# Mutating a nanobody against a DinB-like domain

A histidine is the landmark of this site on a DinB-like domain-containing protein from the Bacteroidota/Chlorobiota group. It sits in a helix, close to two more histidines from a distant stretch of the chain, with aromatic side chains and several loops nearby. The structures and binding outcomes described here were all computed predictions, not experimental measurements.

Target sequence: MRTIPKADPSEIAPFYHGYLQMITEPDVMQALHSRLSAVLTLWGTLPPAKHDHAYADGKWTVKEVLGHIIDTERVMAYRALAFGRGETQPLPGFNENDYVKNALFQRRTLPDLLAEFEMVRKSSILLFANMSDEKLACQGIASGSPVTVRALASVILGHELHHSRILQERYL

Starting nanobody (VHH, 114 residues): QVQLVESGGGLVQAGGSLRLSCAASGSISFMEFAGWYRQAPGKQRELVAAIMGDDDAYYADSVKGRFTLSRDNAKNTVYLQMNSLKPEDTAVYYCNVGEDRSYWGQGTQVTVSS

Co-folded model of the target and the binder:
């Protein structure tokens, strides 16, 4: 399986730099793979009483945070697909609050969402693993800012790491 | 459906302080991601400071140690305390709530005279 280095901050918009700081692994591809088991373990062992828990009024529930992780990975993977396939048009941003509100994650179970996370992550891994160096270096405009295809792999990883950290710090 | 109102900008001498406020109203369910951006004439909008999911804050290198971001969830308000202001901090400051696609305020002018 090919390697992908952690993105340089110059490859993505400043508002994603916090996610880059979450990444300690030198190979993002290996980390994306190993995080699958880590997410299934961390989130999958939560007691049922926690599944609809939010640590404060107005915060997402555990299921909603996981749903947001899944939604974000799909958006970033689509951006990677599009720009790696030669898309020249700017791609829109997404409103994470509206997505969570409209997704109705409260109607789903945490095990069902984890099964979706596993499938989405495996799809992302295959997408990046089969890109050439030239395709990984492609740049596009997403949500008004330039980004490289390879930096989107770092965003996927760092975003999940960030939210898994919040889960451990605030929800448990 | 979400409205953001920035306040607290103005003219200040170098070395001075200002406190920016951003009040959110409307159909908003949380302030997990909220931050301040700025745009100087002829430059791109840049991140100044952001809260990312709890009390963790990210700061641009140019403002670390001088600016402090804070949040009052009961009032749906995020603040930027700006100390030791420099002429280089002159810009329109925009509040942003959300992550990838989010809501923006109208902006508030901060002018720092030398």
């Amino acid at each position: 399986m090919r390697t992908i280095p952690k993105a340089d901050p110059s490859e993505i918009a400043p508002f994603y730099h916090g996610y880059l700081q979450m990444i300690t692994e030198p190979d993002v591809m290996q980390a994306l793979h190993s995080r699958l088991s880590a997410v299934l373990t961390l989130w999958g062992t939560l007691p049922p009483a926690k599944h609809d828990h939010a640590y404060a009024d107005g915060k997402w529930t555990v299921k909603e945070v996981l749903g947001h992780i899944i939604d974000t990975e799909r958006v970033m993977a689509y951006r990677a697909l599009a720009f790696g396939r030669g898309e020249t048009q700017p791609l829109p941003g997404f409103n994470e609050n509206d997505y969570v509100k409209n997704a109705l994650f409260q109607r789903r179970t945490l095990p069902d969402l984890l099964a979706e996370f596993e499938m989405v992550r495996k799809s992302s891994i295959l997408l990046f693993a089969n890109m050439s160096d030239e395709k990984l270096a492609c740049q596009g405009i997403a949500s008004g800012s330039p980004v490289t295809v390879r930096a989107l792999a770092s965003v996927i990883l760092g975003h999940e790491l960030h939210h898994s950290r919040i889960l451990q710090e605030r929800y448990l | 459906q979400v409205q953001l109102v920035e306040s607290g900008g103005g003219l200040v001498q170098a070395g001075g302080s200002l406190r920016l406020s951003c009040a959110a109203s409307g159909s908003i369910s949380f302030m997990e991601f909220a931050g301040w951006y700025r745009q100087a004439p002829g430059k791109q909008r840049e991140l100044v400071a952001a809260i990312m999911g709890d009390d963790d804050a990210y700061y641009a290198d140019s403002v670390k140690g001088r600016f402090t971001l804070s949040r009052d969830n009961a009032k749906n308000t995020v603040y930027l305390q700006m100390n030791s202001l420099k002429p280089e901090d002159t810009a329109v400051y925009y509040c942003n709530v959300g992550e990838d696609r989010s809501y923006w305020g109208q902006g508030t002018q901060v002018t720092v005279s030398s």

The landmark is the target's H68, and its neighbors are H159 and H163. Numbering is sequential along each chain and follows no antibody scheme. At each step a script mutated the best design so far, called the template. The starting nanobody had no reliably modelled binding pose.

## Step 1: F30L/Y103K

For F30L/Y103K, the model expected binding to hold. The mutations replaced aromatic rings in CDR1 and CDR3 with leucine and lysine. Neither design settled convincingly on the target, so there were no contacts to compare, and the template stayed.

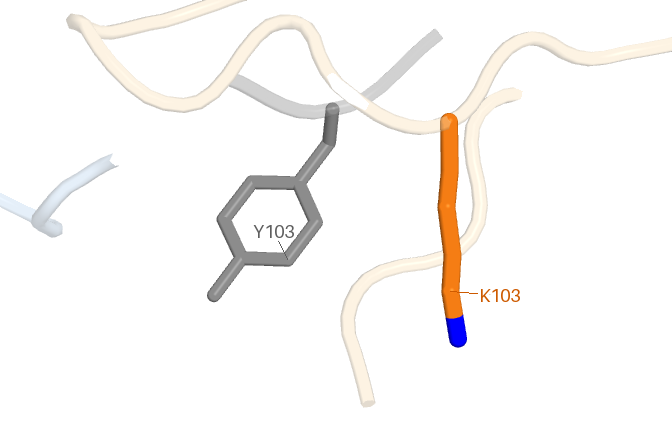
Y103K, with the old binder laid onto the new pose and no target residue near enough to draw; in close-ups the old side chain is gray, the new one orange and target residues blue. In every panel, a dashed line is a polar contact in that particular model; the discussion ignores those that don't recur across predictions.

## Step 2: F30G

The F30G variant was predicted to bind about as well as the template. With its side chain gone, this CDR1 position made no consistent contact with the target. Losing the phenylalanine apparently cost little, but the mutation was not kept.

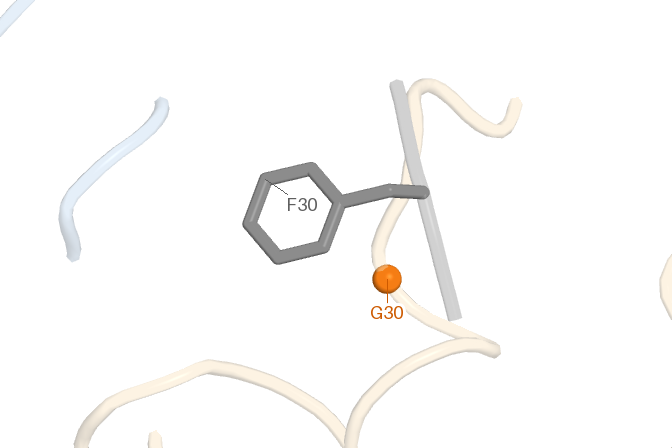
F30G, with the old binder laid onto the new pose and no target residue within drawing range.

## Step 3: G98N/D100R

As a pair, G98N/D100R may well have weakened binding, according to the model. They gave a CDR3 glycine a polar side chain and reversed a charge two positions along. With no dependable pose before or after, the loss had no visible cause. Both were dropped.

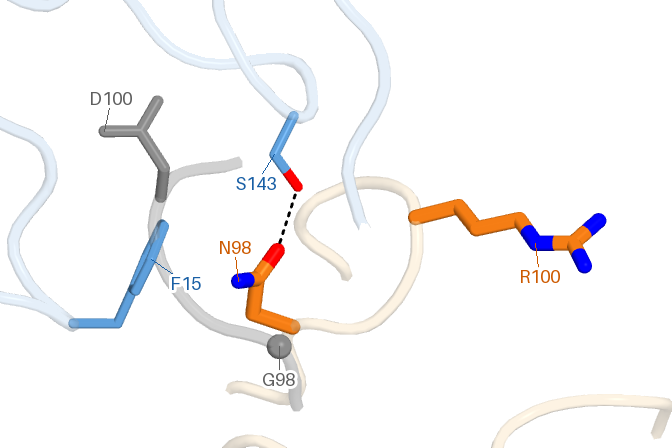
G98N/D100R near the target's F15 and S143, with the old binder laid onto the new pose.

## Step 4: G98K

G98K seemed unfavorable to predicted binding and was discarded. The pose remained uncertain. Since both variants that replaced this glycine fared worse, CDR3 may have needed its flexibility or small size, although only this step tested the position alone.

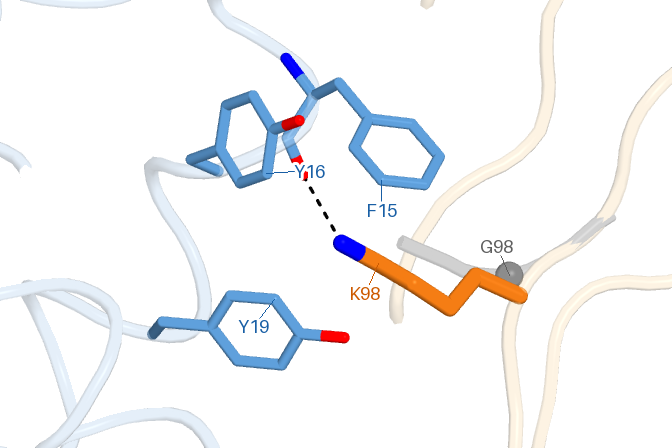
G98K near the target's F15, Y16 and Y19, with the old binder laid onto the new pose.

## Step 5: I28G/F30I

For I28G/F30I, the model expected binding to rise, and the pair entered the template. A definite pose now emerged, in which the binder's G28 grazed the target's G58 and its I30 brushed the target's N97. Such light contacts hardly explained the gain. A glycine and a β-branched residue may have reshaped CDR1 to fit beside these target loops, but their contributions could not be separated.

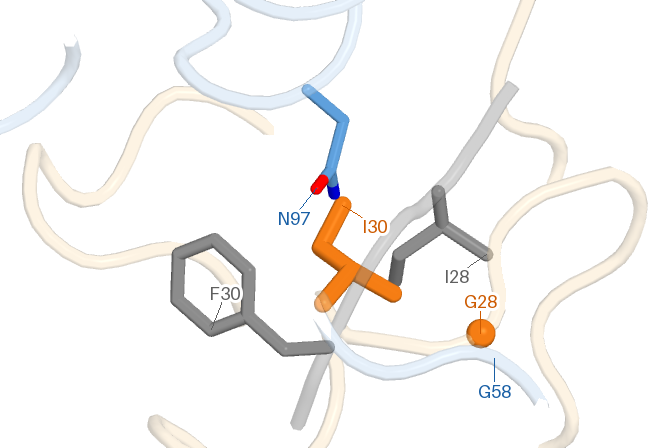
I28G/F30I beside the target's G58 and N97, with the old binder laid onto the new pose.

## Step 6: F33W/M52G

The F33W/M52G variant was predicted to bind far less avidly than the template. F33 in CDR1 had rested against the target's Y19 and H162, and M52 in CDR2 against its G18 and Y19. Afterward the pose was no longer reliable. Tryptophan may have crowded this shared patch, or glycine may have left it uncovered. Neither was retained.

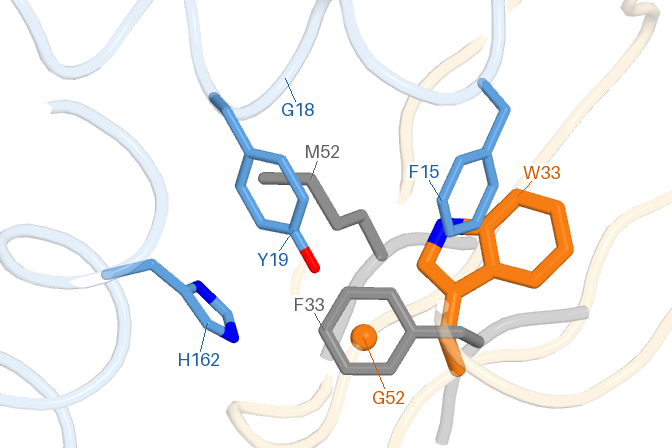
F33W/M52G with the target's F15, G18, Y19 and H162.

## Step 7: I30L/E99P/R101K/Y103H

Taken together, I30L/E99P/R101K/Y103H lowered predicted binding sharply and were rejected. In the template, E99 of CDR3 hydrogen-bonded to the target's H68, H159 and H163, and through its backbone to Y16 and E96. The binder's R101 lay on the target's F15 and Y16, its Y103 bonded to N95, and its I30 only grazed N97.

The variant had no clear pose. Proline, which lacks both a polar side chain and a backbone NH, was a plausible culprit, though any of the four could have contributed.

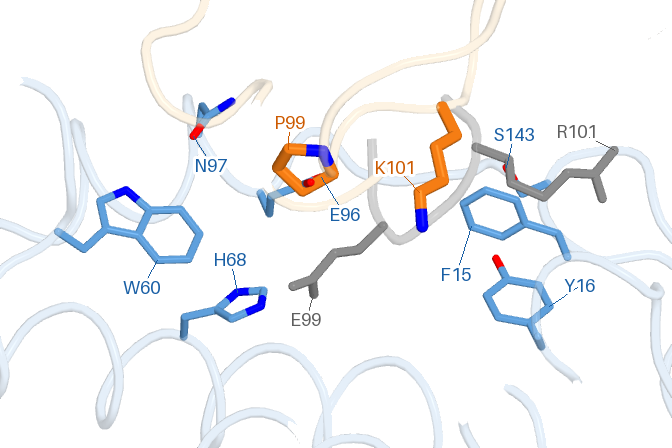
E99P and R101K with the target's F15, Y16, H68 and E96, the variant laid onto the earlier pose.

## Step 8: G28Y/S29T/D100S/Y103R

In the model, G28Y/S29T/D100S/Y103R appeared unfavorable to binding. The CDR1 residues had only skimmed the target's G58–K59 loop, but the CDR3 residues had more to lose. D100 formed a salt bridge with the target's R79 and hydrogen bonds with Y16, F94 and S143, while Y103 lay against the target's N95.

Serine could not replace that charge pairing, which may be partly why the pose became uncertain. The template was unchanged.

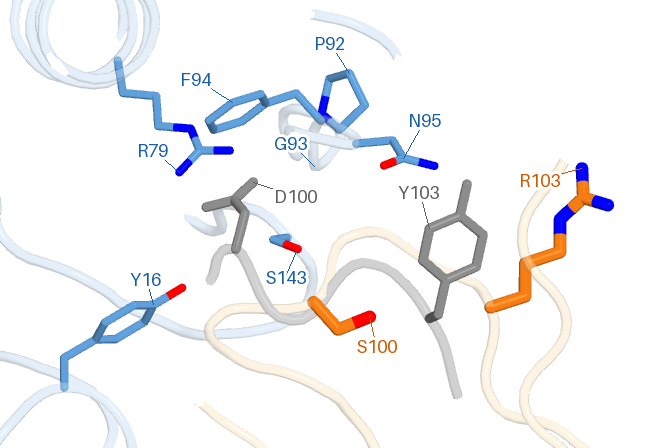
D100S and Y103R with the target's Y16, R79, F94, N95 and S143, the variant laid onto the earlier pose.

## Step 9: E99S

For E99S, the model expected binding to fall steeply, and the mutation was set aside. Glutamate had reached into the target's histidine cluster, despite the like charge of the target's E96 close by. With serine, no trustworthy pose remained. In this template, at least, the pose seemed to depend on the longer, acidic side chain.

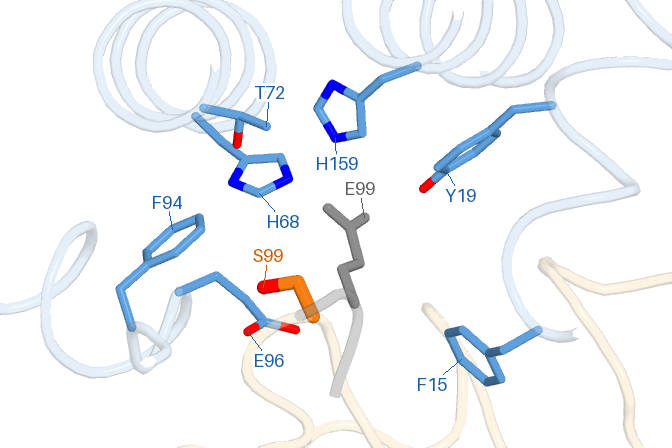
E99S with the target's H68, E96 and H159, the variant laid onto the earlier pose.

## Step 10: F33L/D55V

The F33L/D55V variant was predicted to bind far more avidly, and became the template. Whereas F33 had touched the target's Y19 and H162, L33 nestled against F15, Y16 and Y19, suggesting that leucine fitted better among these rings. Position 55 in CDR2 stayed peripheral, with valine grazing the target's Q21 and R165.

The wider interface shifted too. The binder's G28 gained a backbone-to-backbone hydrogen bond with the target's G58, Y37 met the target's F15, and M52 reached its M22. The binder's E32 lost a salt bridge to K59, and E99 stopped packing against the target's E96. Neither mutation was tested alone, so they shared the credit.

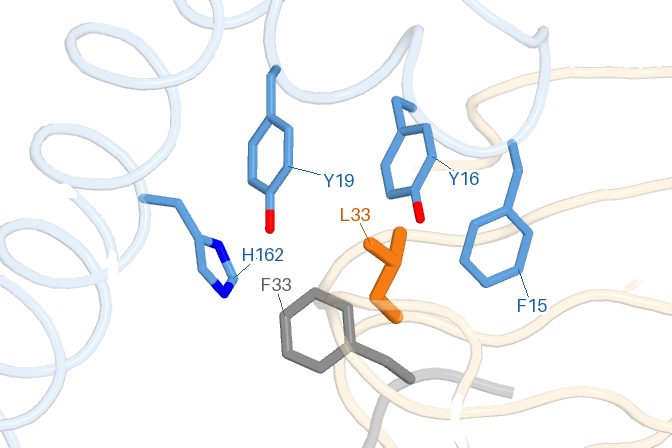
F33L with the target's F15, Y16, Y19 and H162.

## Step 11: G28W/A34I/G35T/A57S

In combination, G28W/A34I/G35T/A57S bound far less tightly in the prediction and were discarded. In CDR1, W28 lost the backbone bond to the target's G58. T35 pressed on the target's F15, while I34 lost the light touch alanine had made there. In CDR2, S57 no longer bonded to the target's Q21.

The binder's L33 also came away from Y16 and Y19, and its Y37 from F15. The added bulk may have displaced CDR1, at a cost that new contacts from E99 to the target's Y16 and R79 did not repay.

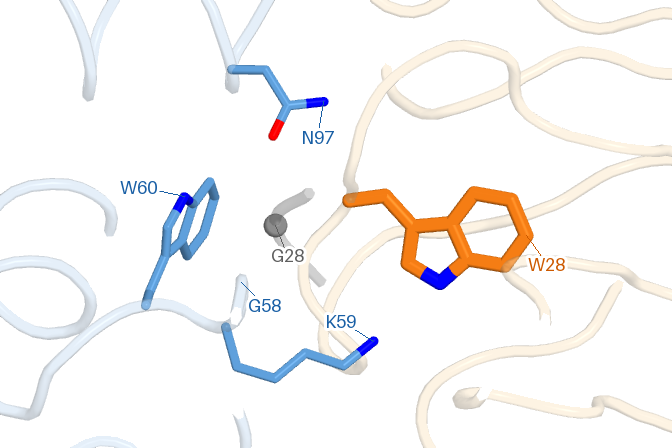
G28W with the target's G58, K59, W60 and N97.

## Step 12: A57S

Placed in the template by itself, A57S seemed favorable to predicted binding and was kept. Serine made the same backbone hydrogen bond to the target's Q21 as alanine had, so the contacts did not explain the gain. The result did suggest that the previous loss involved the CDR1 mutations.

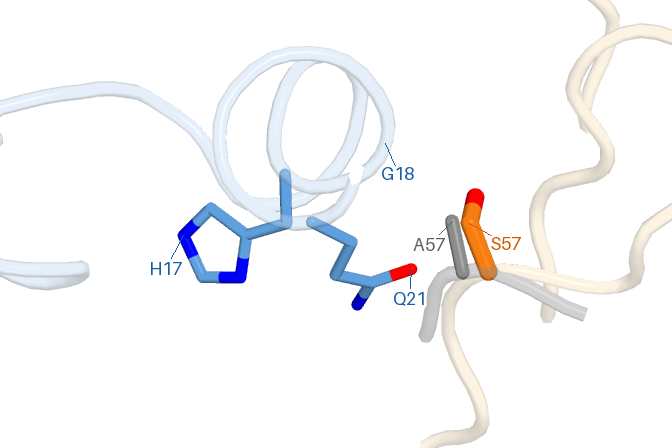
A57S with the target's H17, G18 and Q21.

## Step 13: M52L

For M52L, the model expected binding to rise, and leucine was carried forward. It kept methionine's packing against the target's G18, Y19 and H162 but gave up M22. Meanwhile the binder's I30 settled on the target's E96, and its E32 gained a hydrogen bond to H162. The shorter, branched side chain perhaps let neighboring CDR1 seat more closely.

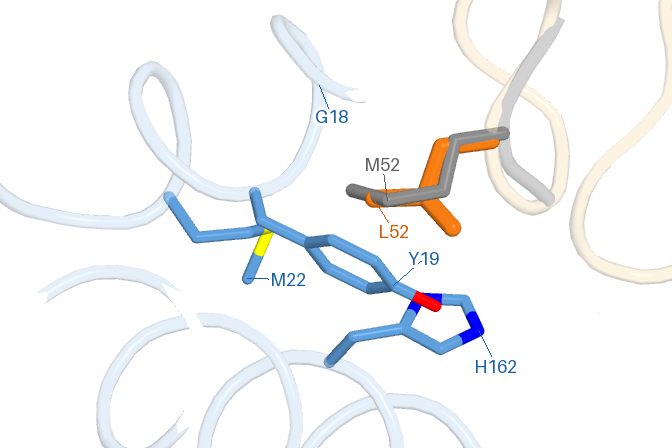
M52L with the target's G18, Y19, M22 and H162.

## Step 14: G28H/E32D

The G28H/E32D variant was predicted to bind about as well as the template, which therefore stayed. H28 preserved the backbone bond to the target's G58 and added packing there, so glycine was evidently not essential. D32 kept glutamate's hydrogen bond to the target's H162 and salt bridge to R170, and also packed against H162. The binder's E99 gained a backbone bond to the target's Y16, but these additions brought no clear benefit.

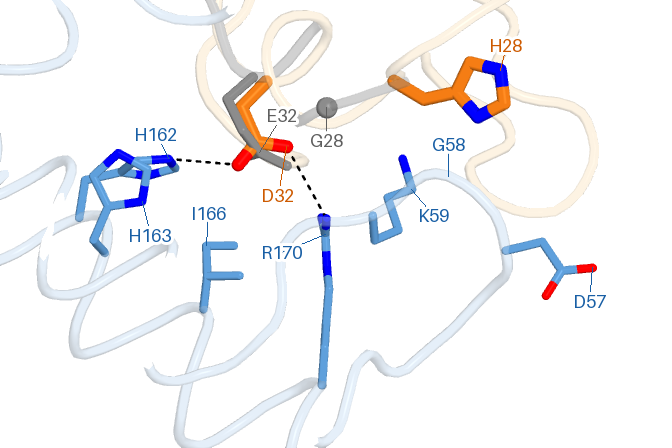
G28H/E32D with the target's G58, K59, H162 and R170.

## Step 15: E32D/E99S/R101G/S102L

Taken together, E32D/E99S/R101G/S102L may well have tightened binding, as modelled, and all four were kept. D32 behaved as in the previous step. S99 retained hydrogen bonds to the target's H68 and H159, lost the one to H163, and now bonded through its side chain to E96, where glutamate had faced a like charge.

G101 only skimmed the target's F15 and Y16, giving up arginine's packing and its bond to S143. L102 traded serine's bond to the target's F94 backbone for packing on G93 and N95. Elsewhere, the binder's V2 met the target's N97, its N96 met F15, and its D100 gained a backbone bond to Y16.

E99S had been very costly in step 9, so its effect evidently depended on context. The interface may by now have been secure enough to do without the glutamate, or the accompanying mutations may have compensated.

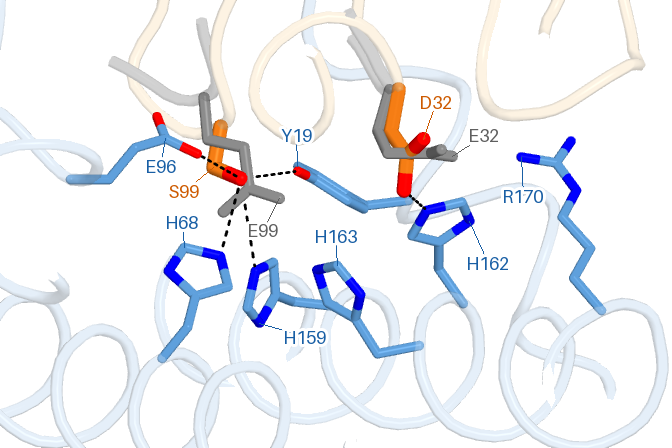
E99S and E32D with the target's H68, E96, H159, H162, H163 and R170.

## The final design

The last template was the best overall, with a confidently modelled interface and far better predicted binding than the start. It carried I28G/F30I/E32D/F33L/M52L/D55V/A57S/E99S/R101G/S102L.

Final sequence: QVQLVESGGGLVQAGGSLRLSCAASGSGSIMDLAGWYRQAPGKQRELVAAILGDVDSYYADSVKGRFTLSRDNAKNTVYLQMNSLKPEDTAVYYCNVGSDGLYWGQGTQVTVSS

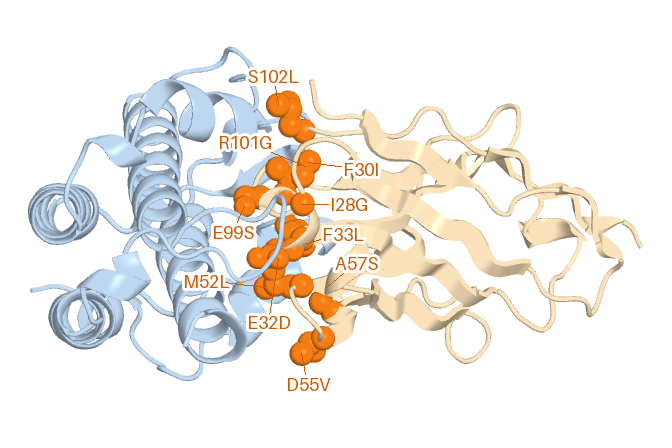
The whole final complex, with the target pale blue, the binder pale orange and side chains that differ from the start as orange spheres.

## What this target wants from a binder

The predictions favored medium-sized aliphatic side chains on the target's aromatic patch: leucine at binder position 33 against F15, Y16 and Y19, and at 52 against G18, Y19 and H162. The binder's L47, A50 and N96 added cover over the target's F15.

Around this patch, the favored designs supplied polar partners. An acid at binder position 32, either aspartate or glutamate, paired with the target's H162 and R170, and aspartate at 100 paired with R79. Position 99 offered hydrogen bonds to the target's H68 and H159, with serine succeeding only in a later, multiply mutated design. At the edges, the backbone of binder residue 28 met the target's G58, serine was preferred to alanine at 57, and L102 and Y103 lay along the target's G93–N97 loop.

The predictions argued against lysine at binder position 98 and against shortening E99 in a weakly seated binder. They also disfavored combinations that crowded CDR1, stripped the side chain from 52, put proline at 99 or removed the acid at 100, although those mutations were never tested singly.